# Nanobody edits at the interface with a carrier domain-containing protein

Target, a carrier domain-containing protein: MTTHELTTDALTAEVIALVQRTAPDLEGDIDADSSFEELGMDSLTRVDLLAAVEKNYSLSVPDETVAELLRVRDVVAFLATAKAEV

Starting nanobody (VHH), numbered sequentially along the chain: QVQLVESGGGLVQAGDSLRLSCAASGRGADNYHRAWFRQAPGKEREFVAAILSLAGTTYYADSVRGRFTISKDNAKNTVNLRMNSLKSEDTAIYYCAAISVLSVYLSDEDDAFDYWGQGTQVTVSS

Predicted starting complex, target first:
Amino acid sequence: MTTHELTTDALTAEVIALVQRTAPDLEGDIDADSSFEELGMDSLTRVDLLAAVEKNYSLSVPDETVAELLRVRDVVAFLATAKAEV
Amino acid sequence: QVQLVESGGGLVQAGDSLRLSCAASGRGADNYHRAWFRQAPGKEREFVAAILSLAGTTYYADSVRGRFTISKDNAKNTVNLRMNSLKSEDTAIYYCAAISVLSVYLSDEDDAFDYWGQGTQVTVSS
């Protein structure tokens, strides 16, 4: 690619920031491979994260998709697909 | 849908500082990364600086790194560009631009950006 890319991970950085805002008590660094279960998110916090995703990006997450959002990268992939559908 | 309004341009002397502001309004205006571009007479529009909406990460063109600072005031949905140590080469129309936070990557190419302000003139006299 001959374009000048500032970053290839802008959406990932945004999702990580959203997770950190939603669950400020999580330990350790969060990256694209971080599992919400392994990070120790309880069920209430995971519901809060889902709501934050829907509000921040003005979209709905289909019920069948919710079960598939297990890691940061799953949320990133869902959002990237949602942009492509617009 | 999203409206961007720049302010703060003017005539200054080399070595002076100047602060530009970009106010965003409209539905969903806080869901965009913001950037500054500039265009000098006879030249193509070039990237100056960008800031990610939520993460707050900043990026700068090499020609301004260390002299310019981009920042965001979330309460006012306003992005600022503080320009220090201005040079005559910084003379240009400065544009605020916005790109969706759903973009996977961020490019310094102007055609990647969805919304643009009208621009504000900065003139640096020697």
């Amino acid at each position: 690619m001959t374009t000048h890319e500032l970053t290839t991970d802008a959406l990932t950085a945004e999702v990580i920031a959203l997770v950190q805002r939603t669950a400020p008590d999580l330990e350790g660094d969060i990256d694209a491979d971080s599992s919400f279960e392994e990070l120790g998110m309880d069920s209430l916090t995971r519901v809060d994260l889902l709501a934050a995703v829907e509000k921040n990006y003005s979209l709905s997450v289909p019920d069948e998709t919710v079960a598939e959002l297990l890691r940061v990268r799953d949320v990133v992939a869902f959002l990237a697909t949602a942009k492509a559908e617009v | 849908q999203v409206q961007l309004v720049e302010s703060g341009g003017g005539l200054v002397q080399a070595g002076d500082s100047l602060r530009l502001s970009c106010a965003a309004s409209g539905r969903g205006a806080d869901n965009y990364h913001r950037a500054w571009f500039r265009q000098a007479p006879g030249k193509e529009r070039e990237f100056v600086a960008a800031i990610l909406s939520l993460a707050g990460t900043t990026y700068y063109a090499d020609s301004v790194r260390g002299r310019f600072t981009i920042s965001k005031d979330n309460a006012k949905n306003t992005v600022n560009l503080r320009m220090n140590s201005l040079k005559s080469e910084d003379t240009a129309i400065y544009y605020c631009a916005a790109i969706s936070v759903l973009s996977v990557y961020l490019s310094d190419e102007d055609d990647a950006f969805d919304y643009w302000g009208q621009g504000t003139q900065v003139t640096v006299s020697s």

All structures and outcomes were computed, with each effect inferred by comparing predicted interfaces, and none was measured.

## The target's N-terminal loop and neighboring helices

With D108K made in the starting design, the first template, predicted binding was far poorer. In the binder's CDR3, D108 had hydrogen-bonded to target H4, partly backbone to backbone, and rested against target H4 and L6. The lysine only grazed target T3, and the binder moved. Binder Y105 picked up target H4 and T7, but framework F47 left target L6, and V104 lost its backbone hydrogen bonds to target A10 and L11. A short acidic side chain probably suited the histidine better than a long cationic one.

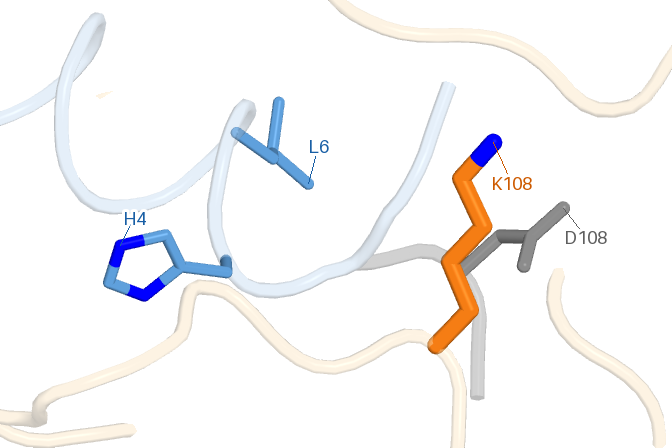
D108K near target H4 and L6, with the old side chain in gray, the new one in orange and target residues in blue. The close-ups each come from a single predicted structure, whose polar contacts are dashed; the text counts only contacts that most of the models share.

L54W/L106Y was likely a major setback. In CDR2, L54 had lain against target A17, L18 and R21 while its backbone bonded to E14. In CDR3, L106 had covered target L6 and paired with the backbone of L6 and T7. The variant could not be placed reliably on the target. Either aromatic ring may have been too bulky, but the edits were not separated.

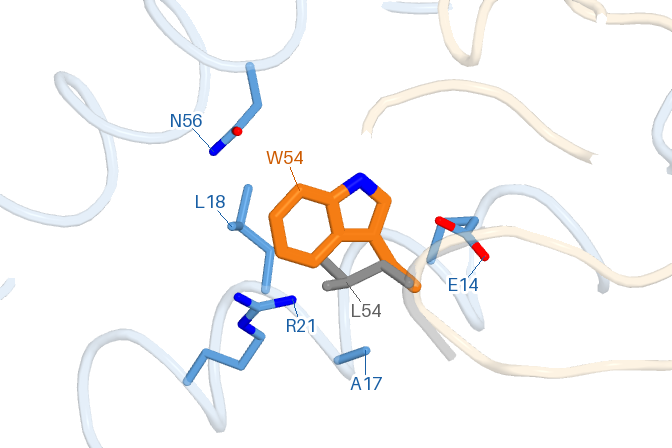
L54W with target E14, A17, L18, R21 and N56.

Y105G/D108K was expected to weaken the complex greatly. Binder Y105 had leaned on target E5 and T8, whereas the glycine only brushed T7 and A10. K108 reached target L6 but made no hydrogen bond to H4. The binder shifted, bringing L52 against target E14 and again losing the F47 contact and the V104 backbone bonds. D108K alone had caused similar damage, so the glycine could not be blamed.

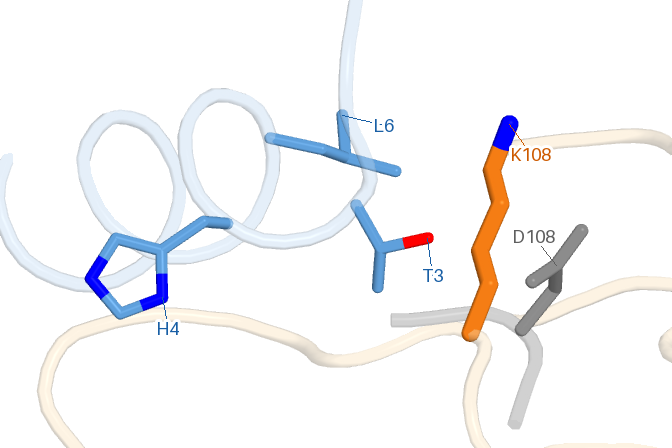
D108K with target T3, H4 and L6.

Relative to the template, L102I did essentially nothing to predicted binding. L102, in CDR3, had sat against target Y57, L79 and K83, while the isoleucine only skimmed N56, Y57, S58 and K83. In the altered pose, binder L52 and A55 packed against target E14, and binder Y59 hydrogen-bonded to target D9. These gains may have offset losses at binder F47, V101 and V104. The edit was not kept.

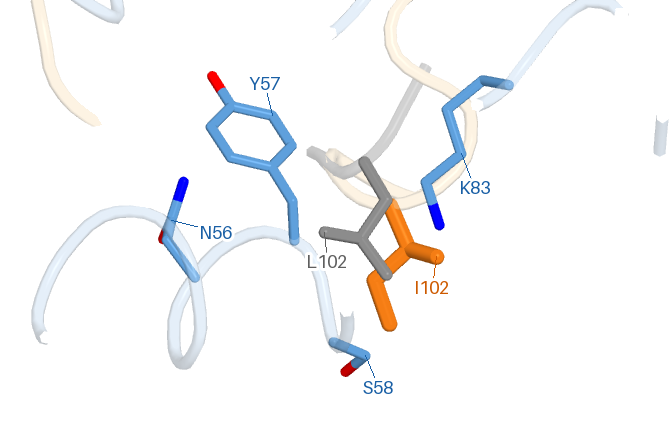
L102I with target N56, Y57, S58 and K83, the old binder superimposed on the new pose.

In this binder, Y59H/L106N sharply reduced predicted binding. Y59, in CDR2, had covered target L6 and T7, and binder L106 had also contacted L6. No dependable binding arrangement emerged. Both edits put more polar side chains beside the same target leucine, which plausibly removed its hydrophobic cover, though their separate effects were unknown.

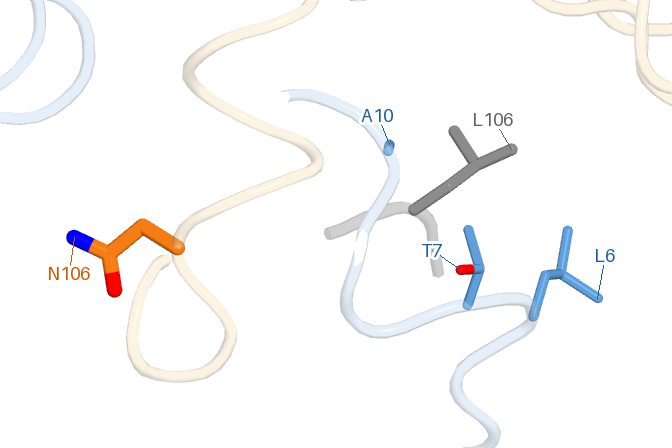
L106N with target L6, T7 and A10, the variant superimposed on the earlier design's pose.

Carrying V101F/L102I, the binder was probably much weaker than the template. Both CDR3 residues had contacted target Y57, and the variant's placement was uncertain. Because L102I alone had been neutral, the loss pointed to V101F or to the combination. A phenyl ring may not have fitted where valine met the tyrosine.

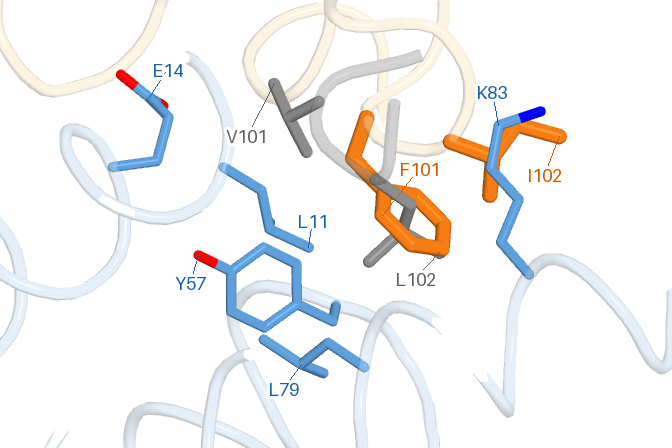
V101F/L102I with target L11, E14, Y57, L79 and K83, the variant superimposed on the earlier design's pose.

## CDR3 and the helical face

With L102F/S107T, modelled binding was better. F102 kept the leucine's partners, target Y57, L79 and K83, and its ring plausibly covered this patch more fully. Binder position 107 stayed peripheral, with serine grazing target H4, E5 and L6 and threonine grazing L6 and T7. The contacts suggested a larger role for F102, but neither edit was isolated. The pair was carried forward as the new template.

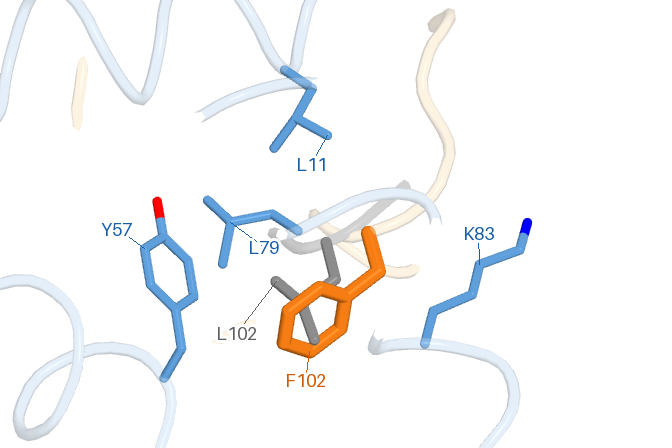
L102F with target L11, Y57, L79 and K83.

V104T was likely a wash. The backbone of this CDR3 valine had bonded to target A10 and L11, whereas the similarly shaped but polar threonine made only glancing contact with T8, D9 and A10. Binder V101 also left target Y57. The contacts did not explain why these losses had no apparent cost, and the template was retained.

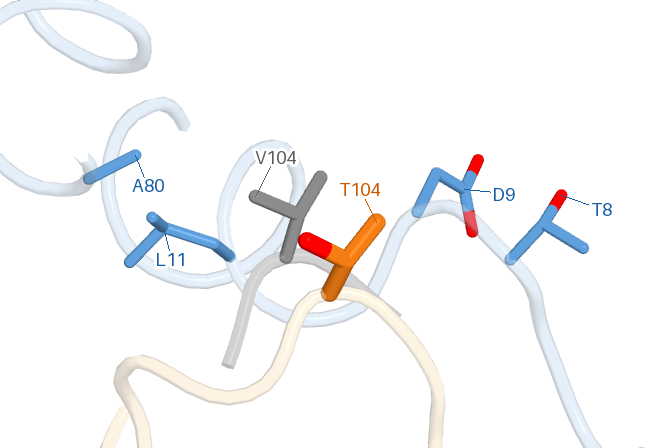
V104T with target T8, D9, L11 and A80.

L54I/F102W was expected to weaken the complex. I54 kept the backbone bond to target E14 but packed against E14, L18 and N56 in place of A17 and L18. W102 added target L59 and A82 to the phenylalanine's partners, and binder D108 gained a bond to the backbone of target E5. However, binder N31 lost its bond to the backbone of target N56, Y105 left target T8, and L106 left target L6. Binder D62 also approached the like-charged target E5. Wider local contact apparently failed to offset these changes.

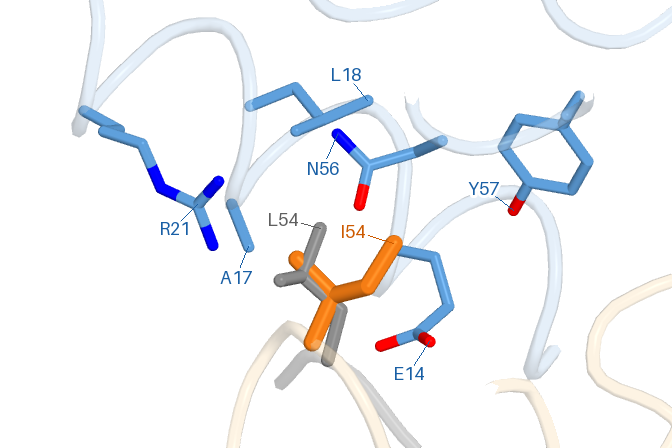
L54I with target E14, A17, L18, R21, N56 and Y57.

## CDR2 and its flanking contacts

Relative to the template, Y59Q/L106Y greatly reduced predicted binding. In this template, binder Y59 and L106 both packed against target L6 and T8 and hydrogen-bonded to T8, the leucine through its backbone. The variant had no trustworthy pose. Losing the ring at 59 or adding bulk at 106 could each have disturbed this shared site.

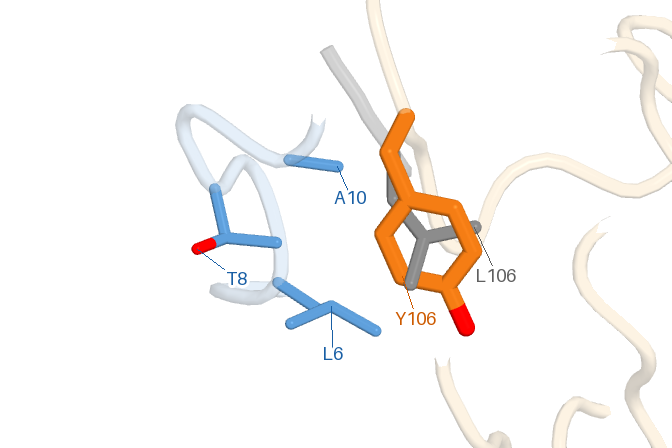
L106Y with target L6, T8 and A10, the variant superimposed on the earlier design's pose.

In this binder, L54N/Y105I lowered computed binding by a wide margin. N54 kept the backbone bond to target E14 and added a further hydrogen bond to it, but gave up the leucine's contact with A17 and L18. I105 touched target E5 and T8, where the tyrosine had spanned T7, T8 and D9. The polar gain may have been a poor exchange for nonpolar packing, although I105 could also have contributed.

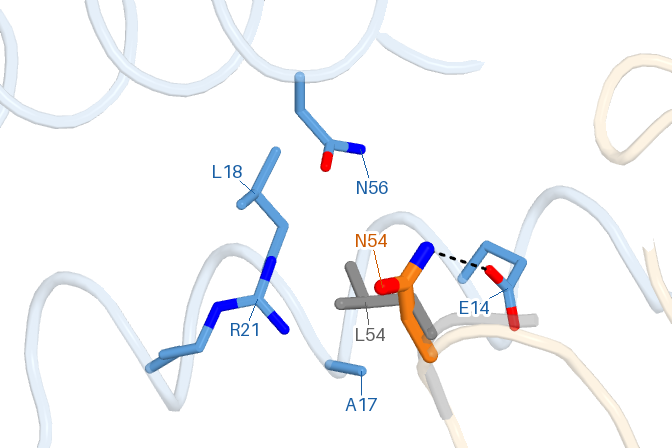
L54N with target E14, A17, L18, R21 and N56.

Carrying L52I/L54Y, the binder was probably far weaker than the template. In CDR2, I52 kept the leucine's contact with target A10 and added E14. Y54 retained its existing partners and extended to target R21 and N56, while binder N31 lost its bond to the N56 backbone. The ring may have crowded that CDR1 contact, but the contact changes accounted poorly for so large a drop.

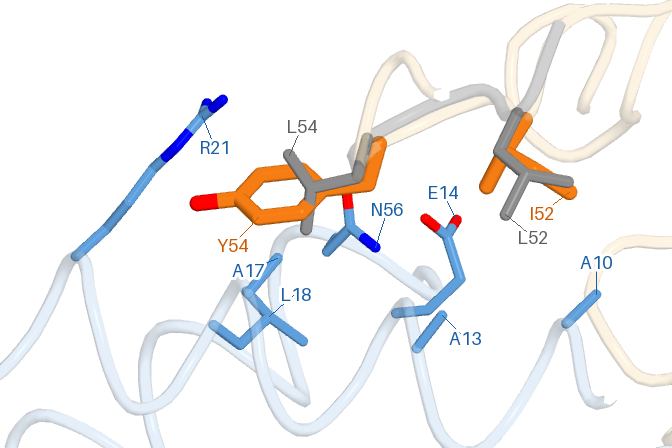
L52I/L54Y with target A10, A13, E14, A17, L18, R21 and N56.

With H33D/D108S, predicted binding was much poorer. H33, in CDR1, had rested on target A10 and E14, and binder D108 had bonded to target H4 and the L6 backbone. No reliable complex was obtained. Aspartate at 33 would have faced the negative charge of target E14, and serine at 108 removed the carboxylate beside H4. Either could have been responsible.

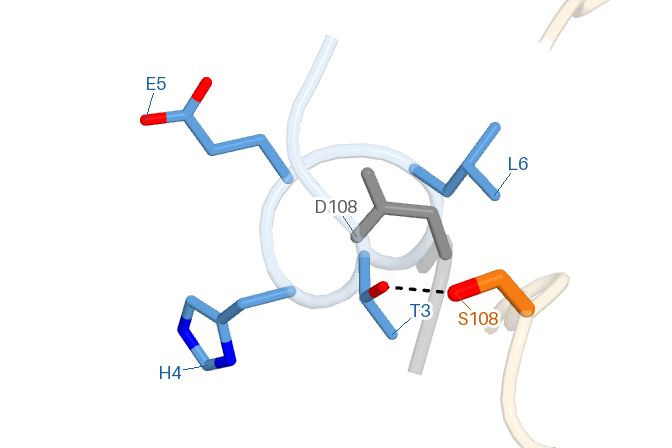
D108S with target T3, H4, E5 and L6.

Y59L was likely a severe setback. The binder's tyrosine had lain over target L6 and T8 and hydrogen-bonded to T8, and with leucine the binder could not be positioned with confidence. This single edit suggested that hydrophobicity was not enough, and that the site needed tyrosine's shape, reach or hydroxyl. That reading also fitted the histidine and glutamine variants.

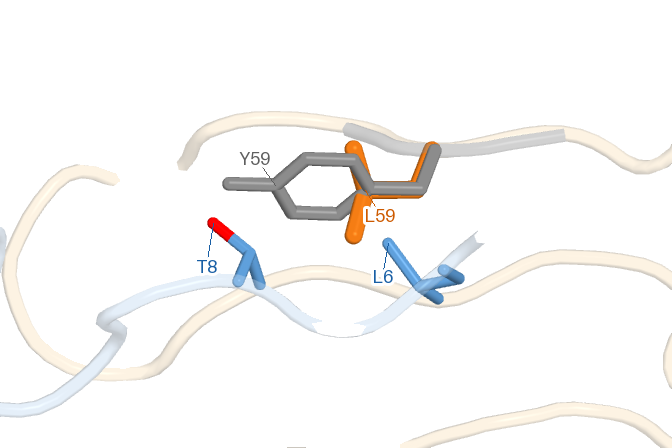
Y59L with target L6 and T8, the variant superimposed on the earlier design's pose.

## The middle of CDR3

S103R was expected to strengthen the complex. The binder's serine had only grazed target L11, and the arginine made similarly faint contact with A10 and L11. The contacts therefore did not explain the gain. Long-range attraction to this acidic target was one possibility, though no salt bridge appeared. The variant became the template.

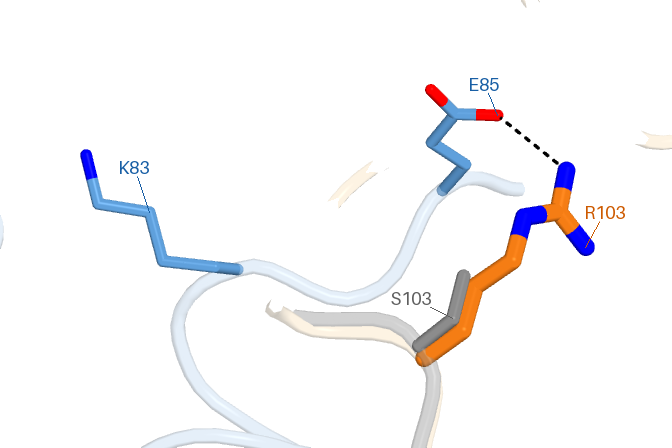
S103R with target K83 and E85.

Relative to that template, Y105D reduced predicted binding. The aspartate packed against target T8 as the tyrosine had, and binder L54 gained contact with target E14, so no lost contact accounted for the decline. A negative charge near target E5 and D9 was a plausible cause. The edit was dropped.

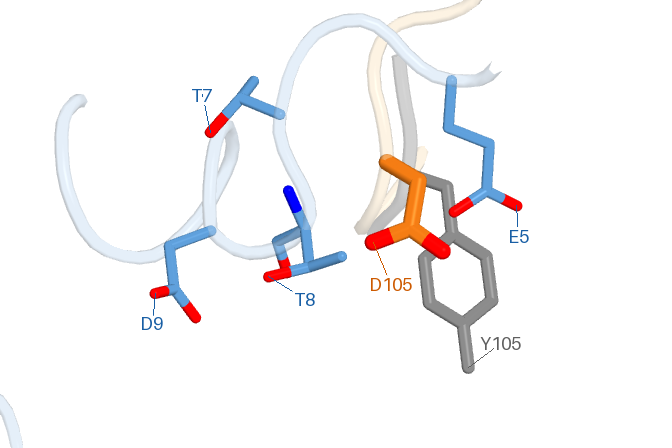
Y105D with target E5, T7, T8 and D9.

In this binder, V104T/Y105G boosted predicted binding. The valine's backbone had bonded to target A10, and the threonine's bonded to both A10 and L11. G105 gave up the tyrosine's packing against target T8 and only skirted E5 and T7 through A10. Glycine's flexibility may have let the neighboring backbone settle against the start of the helix. V104T had been neutral alone, but on an earlier template, so neither edit could take sole credit. Both were kept.

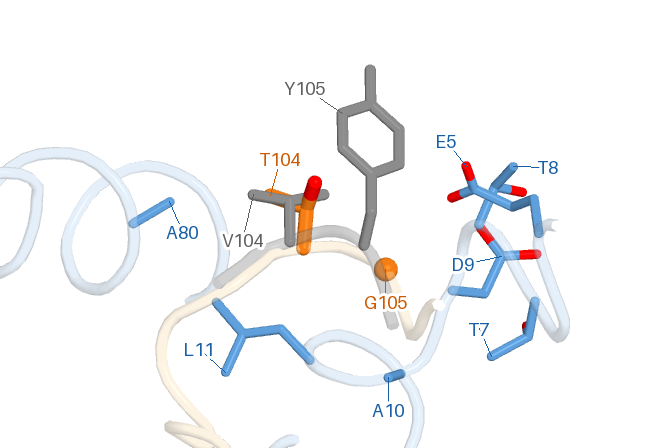
V104T/Y105G with target E5, T7, T8, D9, A10, L11 and A80.

## The complex as a whole

The best design carried L102F/S103R/V104T/Y105G/S107T. It had a confidently modelled interface and was predicted to bind far better than the starting nanobody.

Final sequence: QVQLVESGGGLVQAGDSLRLSCAASGRGADNYHRAWFRQAPGKEREFVAAILSLAGTTYYADSVRGRFTISKDNAKNTVNLRMNSLKSEDTAIYYCAAISVFRTGLTDEDDAFDYWGQGTQVTVSS

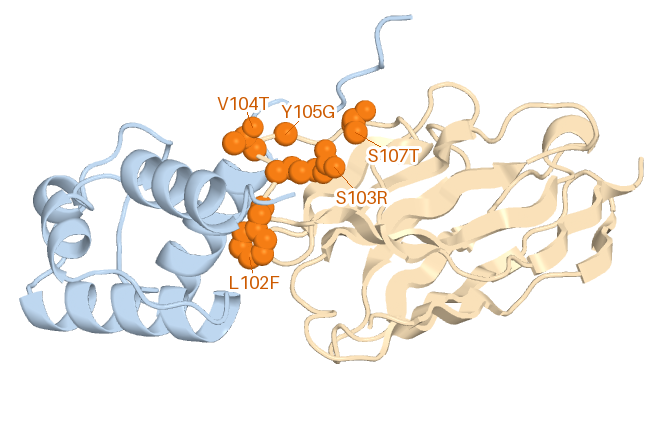
The whole final complex, with the target in pale blue, the binder in pale orange and side chains that differ from the start as orange spheres.

## What the target favored

Along the target's N-terminal loop, the predictions favored aspartate at binder 108 for bonding to H4, and a hydrophobic cover of binder F47, Y59 and L106 over target L6. Single edits supported D108 and Y59 most directly. The CDR3 backbone paired with target H4, L6, T7, A10 and L11, and threonine at 104 with glycine at 105 suited that arrangement.

On the helices, the predictions favored valine at binder 101 and phenylalanine at 102 against the patch of target Y57, L79 and K83. They also favored arginine at 103, for unclear reasons, while the accompanying T107 stayed peripheral. Leucine remained preferred at binder 54, over target A17 and L18, although every replacement was tested with another edit. Binder H33 and the backbone of L54 and A55 engaged target E14, and binder N31 held the backbone of target N56.

The predictions argued against lysine at binder 108, leucine at 59 and aspartate at 105. Paired edits also cautioned, less firmly, against aspartate at 33, aromatic bulk at 54, 101 or 106, tryptophan at 102, and more polar side chains around target L6.